# Side-chain changes in a nanobody against a methyltransferase DNA-binding domain

The target is a Bacteroidota protein containing a methylated-DNA-[protein]-cysteine S-methyltransferase DNA-binding domain. The site spans helices and neighbouring loops, mixing aromatic side chains and methionines with arginines and polar groups.

Target sequence: MIPRNPTEAQRNFFQEVHEVVRLVPAGRVTTYGAIAHYLGARHGARMVGWAMMAAHTADGYVPAHRVINRNGQLTGRLHFATPTAMQEALEAEGVRVIEDEVQEFKRLFWDPTAELE

Starting nanobody (VHH, 124 residues): EVQLVESGGGVVQPGRSLRLSCAASGFTISDSLMHWVRQAPGKGLEWIGNIDSGGDTLYNPSLKSLVTISRDDSTNTLYLQMNSLRAEDTAIYYCAKDDYPYYSSDFLGPFPYWGKGTLVTVSS

A model of the two together, with the target as the first chain:
């Protein structure tokens, strides 16, 4: 029943996802599933994925390159301006990527549930 | 064999409206999660929105007031209505069928089934 405007509820969730992503530190990565879990699991990792596909046109900067799937793979890369832009952004922050997969993923993983409370 | 065929693209003047169609075969569109996506020259893919099996729509907030997604179950056809077109709306527009729910496990990347796209050029 709340919100009465479904458009407003949709907007709020995308904004919540983008706000969490803005907090991921340079040189760290997080996952669609971890964001979904942190935001209360009302929506699954797929809806977080849709919010990330909208991140490139969001108001304000969203470091979308820091969000990867649970296997460390750059599944969002096609939404960047070039096929290698996501990898290049990660490498500029010291994150190694081989064959579209983040190296040392367990060490670099940033879990918003653990980090933000 | 899932097939998606977009149509309705073309050259259109700024400020006009255009409706794109996506004819689906090999599956029932009303049982699926369907998306519209576009790609402007030199840019990455931009998600426009989707429509689920219940008919509920979800839109990219930056485009919400400009587009409407609908479908006609009797013809198995997905539609994208675009209003007040601008030069920046010039792009190849694709419809896509999503895989079934992968609710809590992961986002596996882009949609597995795409059409060839239809070009919309907004120019005077």
């Amino acid at each position: 029943m709340i919100p009465r405007n479904p458009t407003e509820a949709q907007r709020n969730f995308f904004q919540e996802v983008h706000e969490v992503v803005r907090l991921v530190p340079a040189g760290r990565v997080t996952t669609y599933g971890a964001i979904a879990h942190y935001l209360g699991a009302r929506h699954g990792a797929r809806m977080v994925g849709w919010a990330m596909m909208a991140a490139h046109t969001a108001d304000g900067y969203v470091p979308a390159h820091r969000v990867i799937n649970r296997n460390g793979q750059l599944t969002g890369r096609l939404h960047f301006a070039t096929p290698t832009a996501m990898q290049e952004a990660l490498e500029a922050e010291g994150v190694r990527v081989i064959e579209d997969e983040v190296q040392e993923f367990k060490r670099l993983f940033w879990d918003p549930t653990a980090e933000l409370e | 064999e899932v097939q998606l065929v977009e149509s309705g693209g073309g050259v259109v003047q700024p400020g006009r409206s255009l409706r794109l169609s996506c004819a689906a075969s090999g599956f029932t569109i009303s049982d699926s999660l369907m998306h519209w996506v576009r790609q402007a020259p030199g840019k990455g893919l931009e998600w426009i929105g989707n429509i689920d099996s219940g008919g509920d729509t979800l839109y990219n907030p930056s485009l919400k007031s400009l587009v409407t997604i609908s479908r006609d179950d009797s013809t198995n056809t997905l539609y994208l209505q675009m209003n007040s077109l601008r030069a920046e709306d010039t792009a190849i527009y694709y419809c896509a069928k999503d895989d079934y729910p992968y609710y809590s496990s992961d986002f596996l990347g882009p949609f597995p089934y795409w059409g060839k796209g239809t070009l919309v050029t907004v120019s005077s």

Numbering runs sequentially along each chain, not by an antibody scheme. All structures here are predicted, and every verdict on binding is computed from them, not measured.

At the start, the binder's Leu33, His35, Trp47 and Leu58 gather around target Trp50. In CDR3, Asp98 and Asp106 form salt bridges with target Arg46 and Arg70 respectively, while binder Phe107 lies against target Tyr32, Arg46 and Gly49. All changes are made on the binder.

## Round 1: His35 to Phe

Checked in silico, His35 to Phe looks like a large downgrade. This CDR1 histidine rests on target Trp50, whereas the variant has no reliable docking arrangement. The larger ring may not fit, or histidine's polarity may matter.

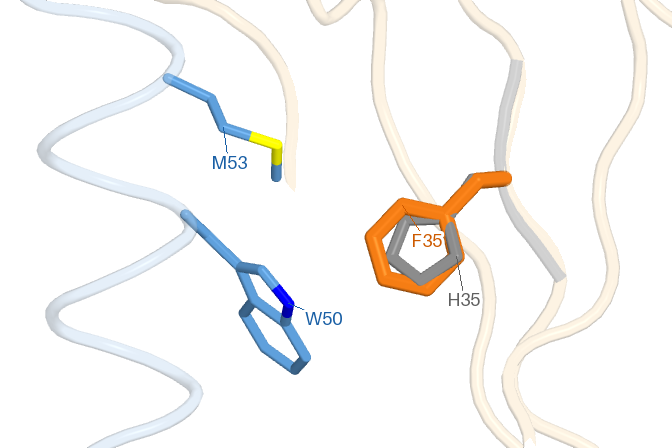
His35 to Phe laid onto the earlier pose near target Trp50 and Met53, with the old side chain gray, the new one orange and target residues blue. Throughout, dashed lines are the polar contacts of just the one model drawn; some don't hold up in repeat predictions, and the text doesn't count them.

## Round 2: Tyr102 to Asp

The Tyr102 to Asp mutant preserves predicted binding. Either CDR3 residue only grazes target Arg46, so the added negative charge finds no salt bridge. Binder Leu58 leaves target Phe14, and the change is not kept.

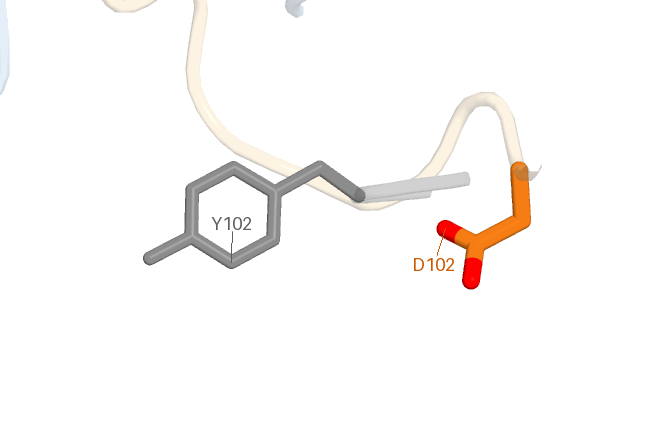
Tyr102 to Asp, with the old binder laid onto the new pose.

## Round 3: Phe107 to His and Gly109 to Asn

The binder with Phe107 to His and Gly109 to Asn is predicted to match the running best. His107 gives up phenylalanine's packing, and Asn109 finds no steady partner. The pose shifts, bringing binder Tyr102 onto target Met53 and binder Tyr103 onto target Ala45, which may compensate. Neither change is kept.

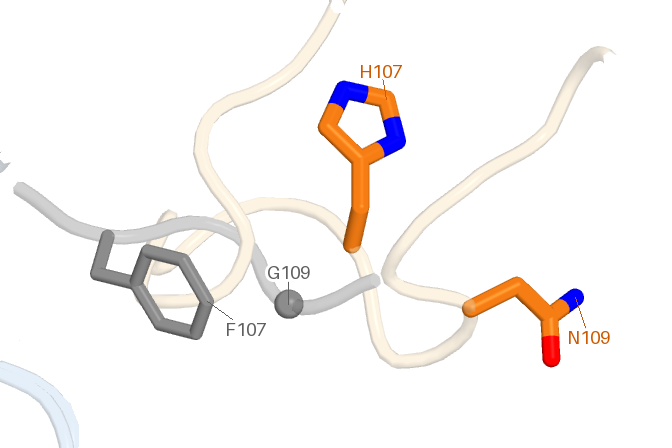
Phe107 to His and Gly109 to Asn, with the old binder laid onto the new pose.

## Round 4: Asp98 to Tyr and Ser105 to Asn

With Asp98 to Tyr and Ser105 to Asn, modelled affinity stays about level. The salt bridge to target Arg46 disappears, the pose moves, and Asn105 merely brushes target Ala45. That bridge seems dispensable in this setting, but the starting design stays.

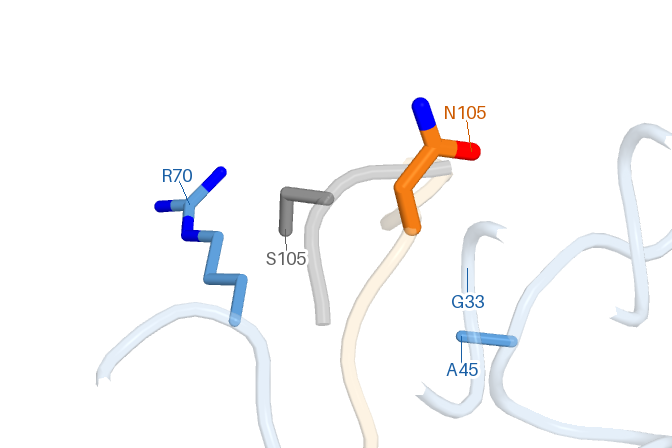
Ser105 to Asn with target Gly33, Ala45 and Arg70.

## Round 5: Tyr100 to Ser and Leu108 to Asp

Introduced together, Tyr100 to Ser and Leu108 to Asp are a predicted improvement for binding. Ser100 settles against target Arg46, where tyrosine had no lasting contact. Asp108 lightly touches target Asn69 and Thr75, polar neighbours that plausibly suit it better than leucine. Binder Trp47 and Ser62 also gain hydrogen bonds to the target backbone. Both changes carry forward, and neither can be credited alone.

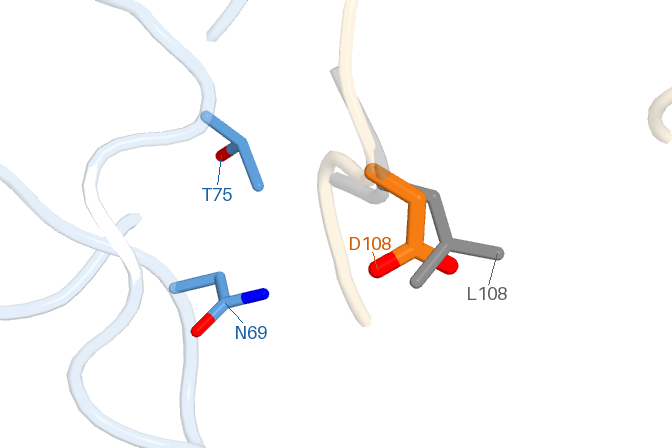
Leu108 to Asp with target Asn69 and Thr75.

## Round 6: Asp106 to Thr

In silico, Asp106 to Thr looks like a downgrade. The aspartate sits against target Asn69 and Arg70, holding the latter by a salt bridge and a hydrogen bond to its backbone. Neutral threonine keeps only glancing contacts, which suggests the carboxylate anchors this part of CDR3. Asp106 stays.

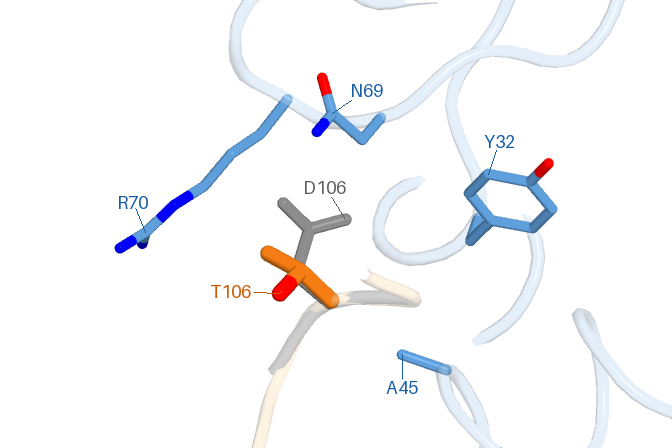
Asp106 to Thr with target Tyr32, Ala45, Asn69 and Arg70.

## Round 7: Phe107 to Pro and Phe111 to Ser

In the mutant with Phe107 to Pro and Phe111 to Ser, predicted binding is sharply diminished. Phe107 had contacted target Tyr32, Arg46, Gly49 and His79, while binder Phe111 skimmed target Arg46 and Trp50. No trustworthy pose remains. Losing two rings or constraining the loop with proline could be responsible, and both changes are dropped.

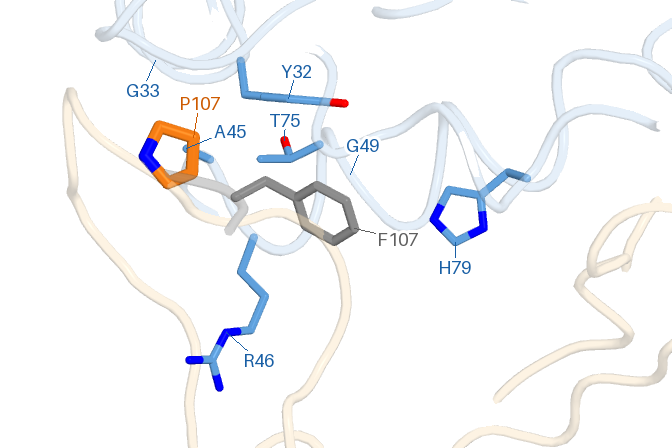
Phe107 to Pro with target residues including Tyr32, Arg46, Gly49 and His79.

## Round 8: Pro112 to Thr

The binder with Pro112 to Thr is predicted to outbind the running best. Neither residue holds a target contact, and binder Pro61 and Tyr103 actually lose some packing, so the contacts do not explain the gain. Perhaps the base of CDR3 benefits from a freer backbone. Thr112 carries forward.

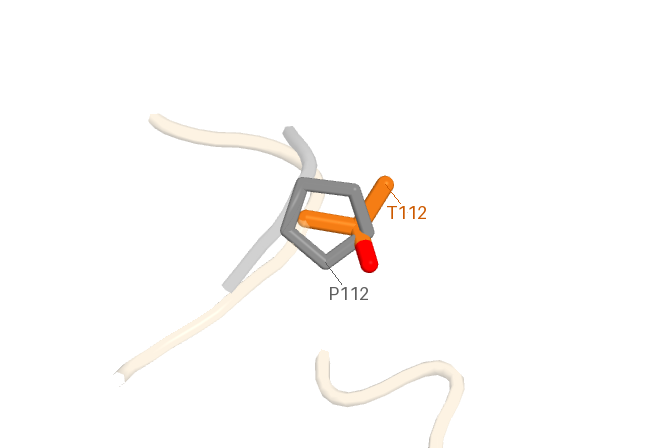
Close-up of Pro112 to Thr.

## Round 9: Phe107 to Tyr

The Phe107 to Tyr variant has greatly increased computed affinity. Tyrosine keeps the contacts with target Tyr32 and Gly49 and the backbone hydrogen bond to target Thr75. It also packs against target Arg46 and His79 and hydrogen bonds to that histidine. The hydroxyl probably adds a polar anchor to a ring that already fits. Tyr107 joins the running best.

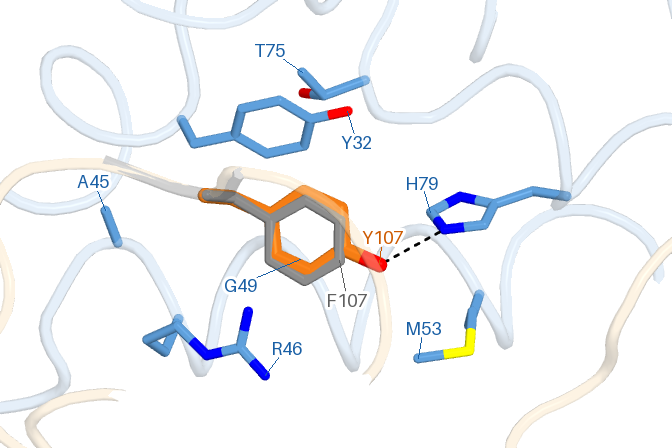
Phe107 to Tyr with target residues including Tyr32, Arg46, Thr75 and His79.

## Round 10: Leu58 to Ile and Tyr107 to Glu

Introduced into this binder, Leu58 to Ile and Tyr107 to Glu are a major setback for predicted binding. In a shifted pose, CDR2's Ile58 reaches target Phe14 and Met47 as well as Trp50, but Glu107 retains none of tyrosine's contacts. The missing ring is the likelier cause, though it is not isolated. Both changes are discarded.

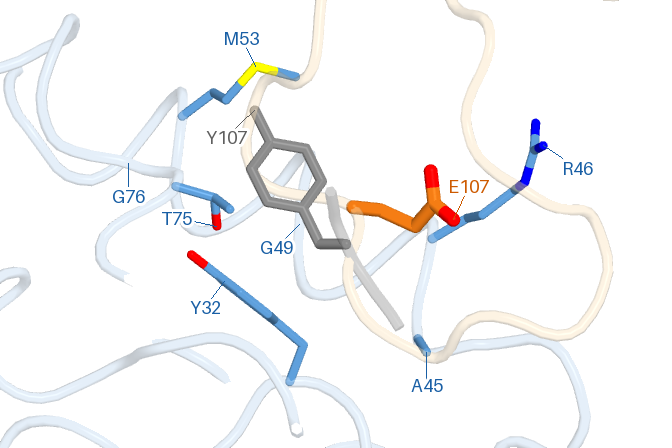
Tyr107 to Glu with target residues including Tyr32, Arg46, Gly49 and Thr75.

## Round 11: Asp108 to Gln

Checked computationally, Asp108 to Gln looks like a step down. In the running best, Asp108 hydrogen bonds to target Asn69. The longer, neutral glutamine only brushes target Thr75, and binder Asp98 loses its salt bridge. Aspartate's reach or charge seems to fit better, so it stays.

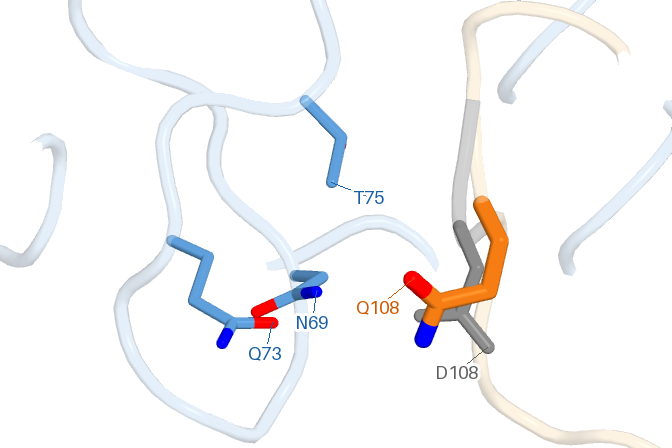
Asp108 to Gln with target Asn69, Gln73 and Thr75.

## Round 12: Asp31 to Gly

The Asp31 to Gly mutant leaves modelled binding about the same. This CDR1 position just grazes target Pro3 with or without a side chain, so it probably contributes little. The change is not adopted.

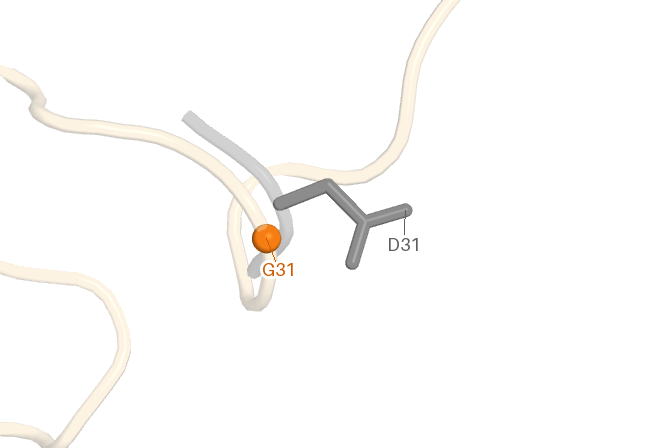
Close-up of Asp31 to Gly.

## Round 13: Asn50 to Leu

The binder with Asn50 to Leu underperforms the running best in prediction. This CDR2 position trades a hydrogen bond with target Asn5 for packing against target Trp50. The pose shifts and binder Trp47 loses that same tryptophan, so the new hydrophobic contact may come at the expense of an existing one. Asn50 stays.

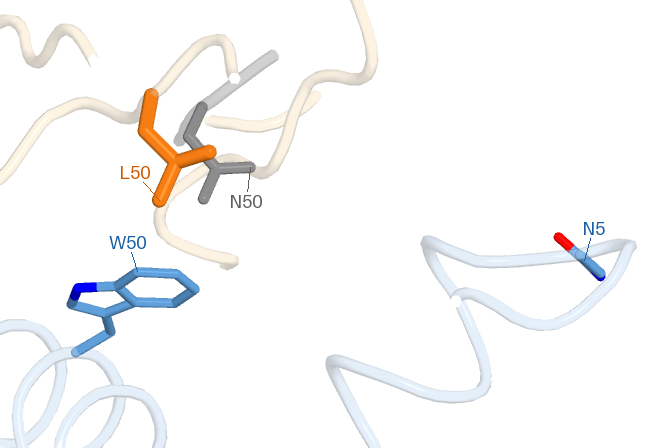
Asn50 to Leu with target Asn5 and Trp50.

## Round 14: Gly109 to Gln

For the Gly109 to Gln variant, expected affinity decreases. Glycine's backbone hydrogen bonds to target Arg46. Glutamine makes no stable contact, and binder Asp98 and Ser100 also release that arginine as the pose moves. A side chain may disturb this loop arrangement; asparagine was tolerated in round 3, but alongside His107 and before this bond appeared. Gly109 stays.

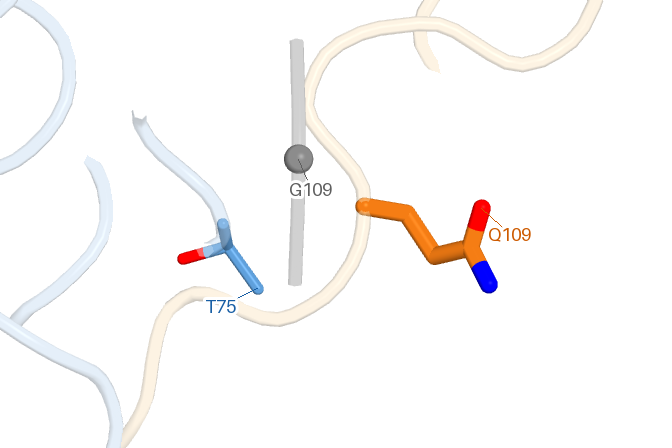
Gly109 to Gln with target Thr75.

## Round 15: Ser104 to Tyr and Tyr107 to Val

Together, Ser104 to Tyr and Tyr107 to Val are a large predicted setback. The binder repositions, and residue 104 swaps a backbone hydrogen bond with target Ala45 for contact with target Tyr32 and Gly49. Val107 scarcely reaches target Thr75. A ring supplied from elsewhere apparently cannot replace Tyr107 here, and the pair is dropped.

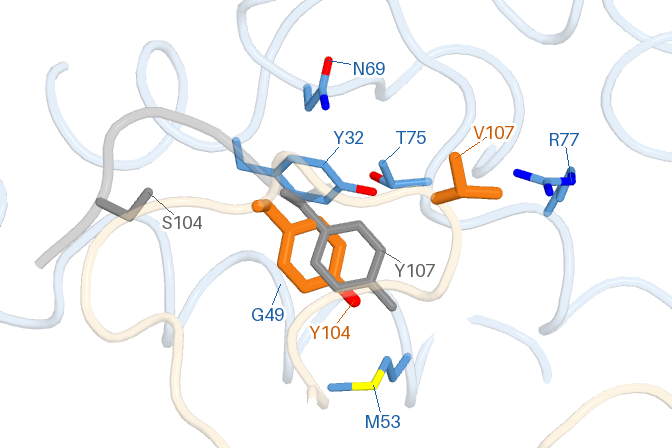
Ser104 to Tyr and Tyr107 to Val near target Tyr32, Gly49 and Thr75, with the old binder laid onto the new pose.

## Round 16: Ser100 to Lys

In silico, Ser100 to Lys looks like a wash. Both residues lie against target Arg46, despite lysine's like charge, and binder Ser104 gains contact there too. The position seems not to require a small side chain, though Ser100 is retained.

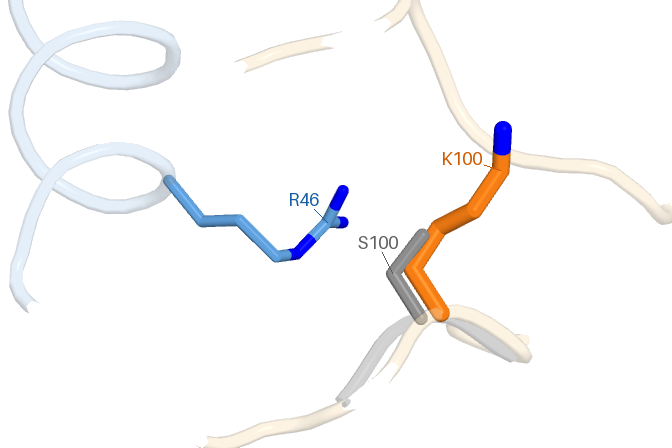
Ser100 to Lys with target Arg46.

## Round 17: Ser32 to Ile and Tyr102 to Val

The mutant with Ser32 to Ile and Tyr102 to Val shows diminished predicted binding. Both original residues lightly touch the target's N-terminal loop around Pro3. Afterwards, CDR1's Ile32 has no steady partner and Val102 skims target His43. Such faint contacts do not explain the loss, and neither change is kept.

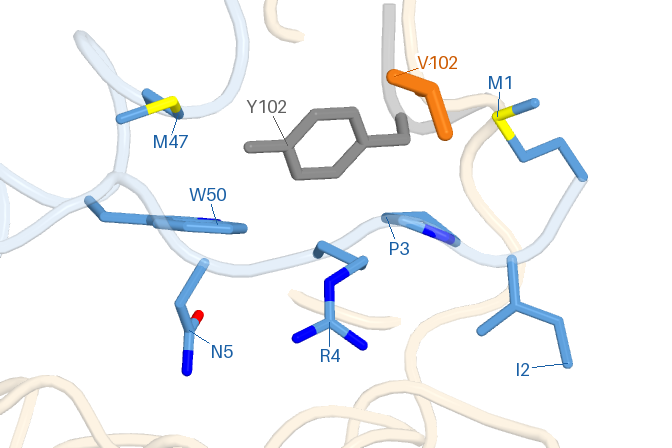
Tyr102 to Val with target residues including Pro3, Arg4 and Trp50.

## Round 18: Tyr102 to Asp and Tyr107 to Phe

The binder with Tyr102 to Asp and Tyr107 to Phe is predicted to fall far below the running best. Phe107 still meets target Tyr32 and Gly49 but loses target Arg46 and His79, while Asp102 only grazes that arginine. Asp102 was neutral in round 2, on an earlier design, so this and round 9 point to the missing hydroxyl at 107. Both changes are discarded.

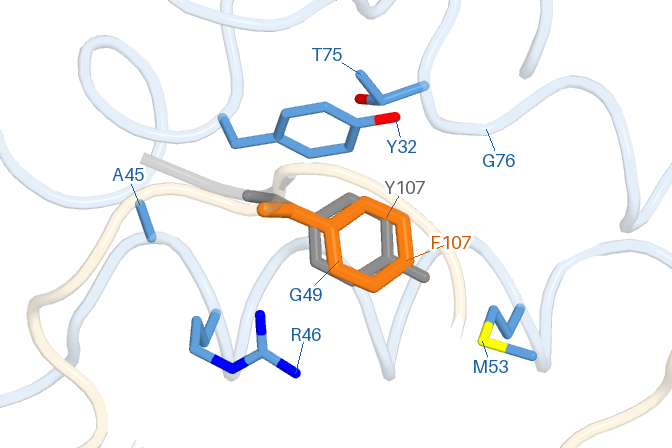
Tyr107 to Phe with target residues including Tyr32, Gly49, Met53 and Thr75.

## What this target wants from a binder

The overall best is the round 9 design, carrying Tyr100 to Ser, Phe107 to Tyr, Leu108 to Asp and Pro112 to Thr. It is predicted to bind far better than the start, with a confidently modelled interface.

Final sequence: EVQLVESGGGVVQPGRSLRLSCAASGFTISDSLMHWVRQAPGKGLEWIGNIDSGGDTLYNPSLKSLVTISRDDSTNTLYLQMNSLRAEDTAIYYCAKDDSPYYSSDYDGPFTYWGKGTLVTVSS

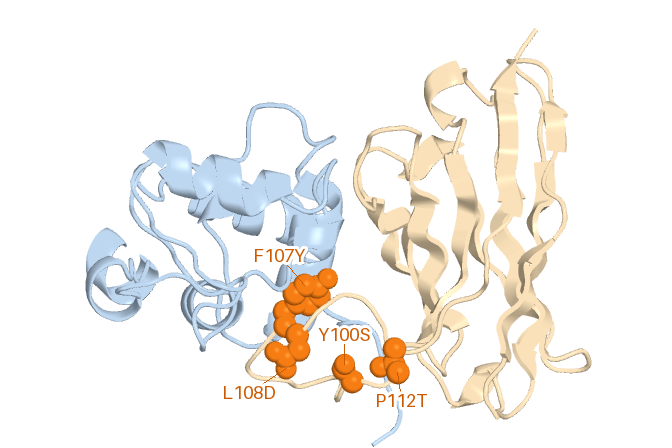
The final complex, with the target pale blue, the binder pale orange and side chains that differ from the start as orange spheres.

Above all, the predictions favor tyrosine at binder position 107, with its ring against target Tyr32, Arg46 and Gly49 and a hydrogen bond to target His79. They favor aspartates on either side, at 106 for target Arg70 and at 108 for target Asn69, followed by glycine at 109. Threonine is preferred to proline at 112, while positions 31 and 100 show some latitude.

Outside CDR3, the models support keeping binder His35 and Trp47 against target Trp50, and a polar Asn50 facing target Asn5. They argue against phenylalanine at 35, leucine at 50, the neutral replacements tried for either flanking aspartate, and giving up Tyr107, even when new packing appears elsewhere.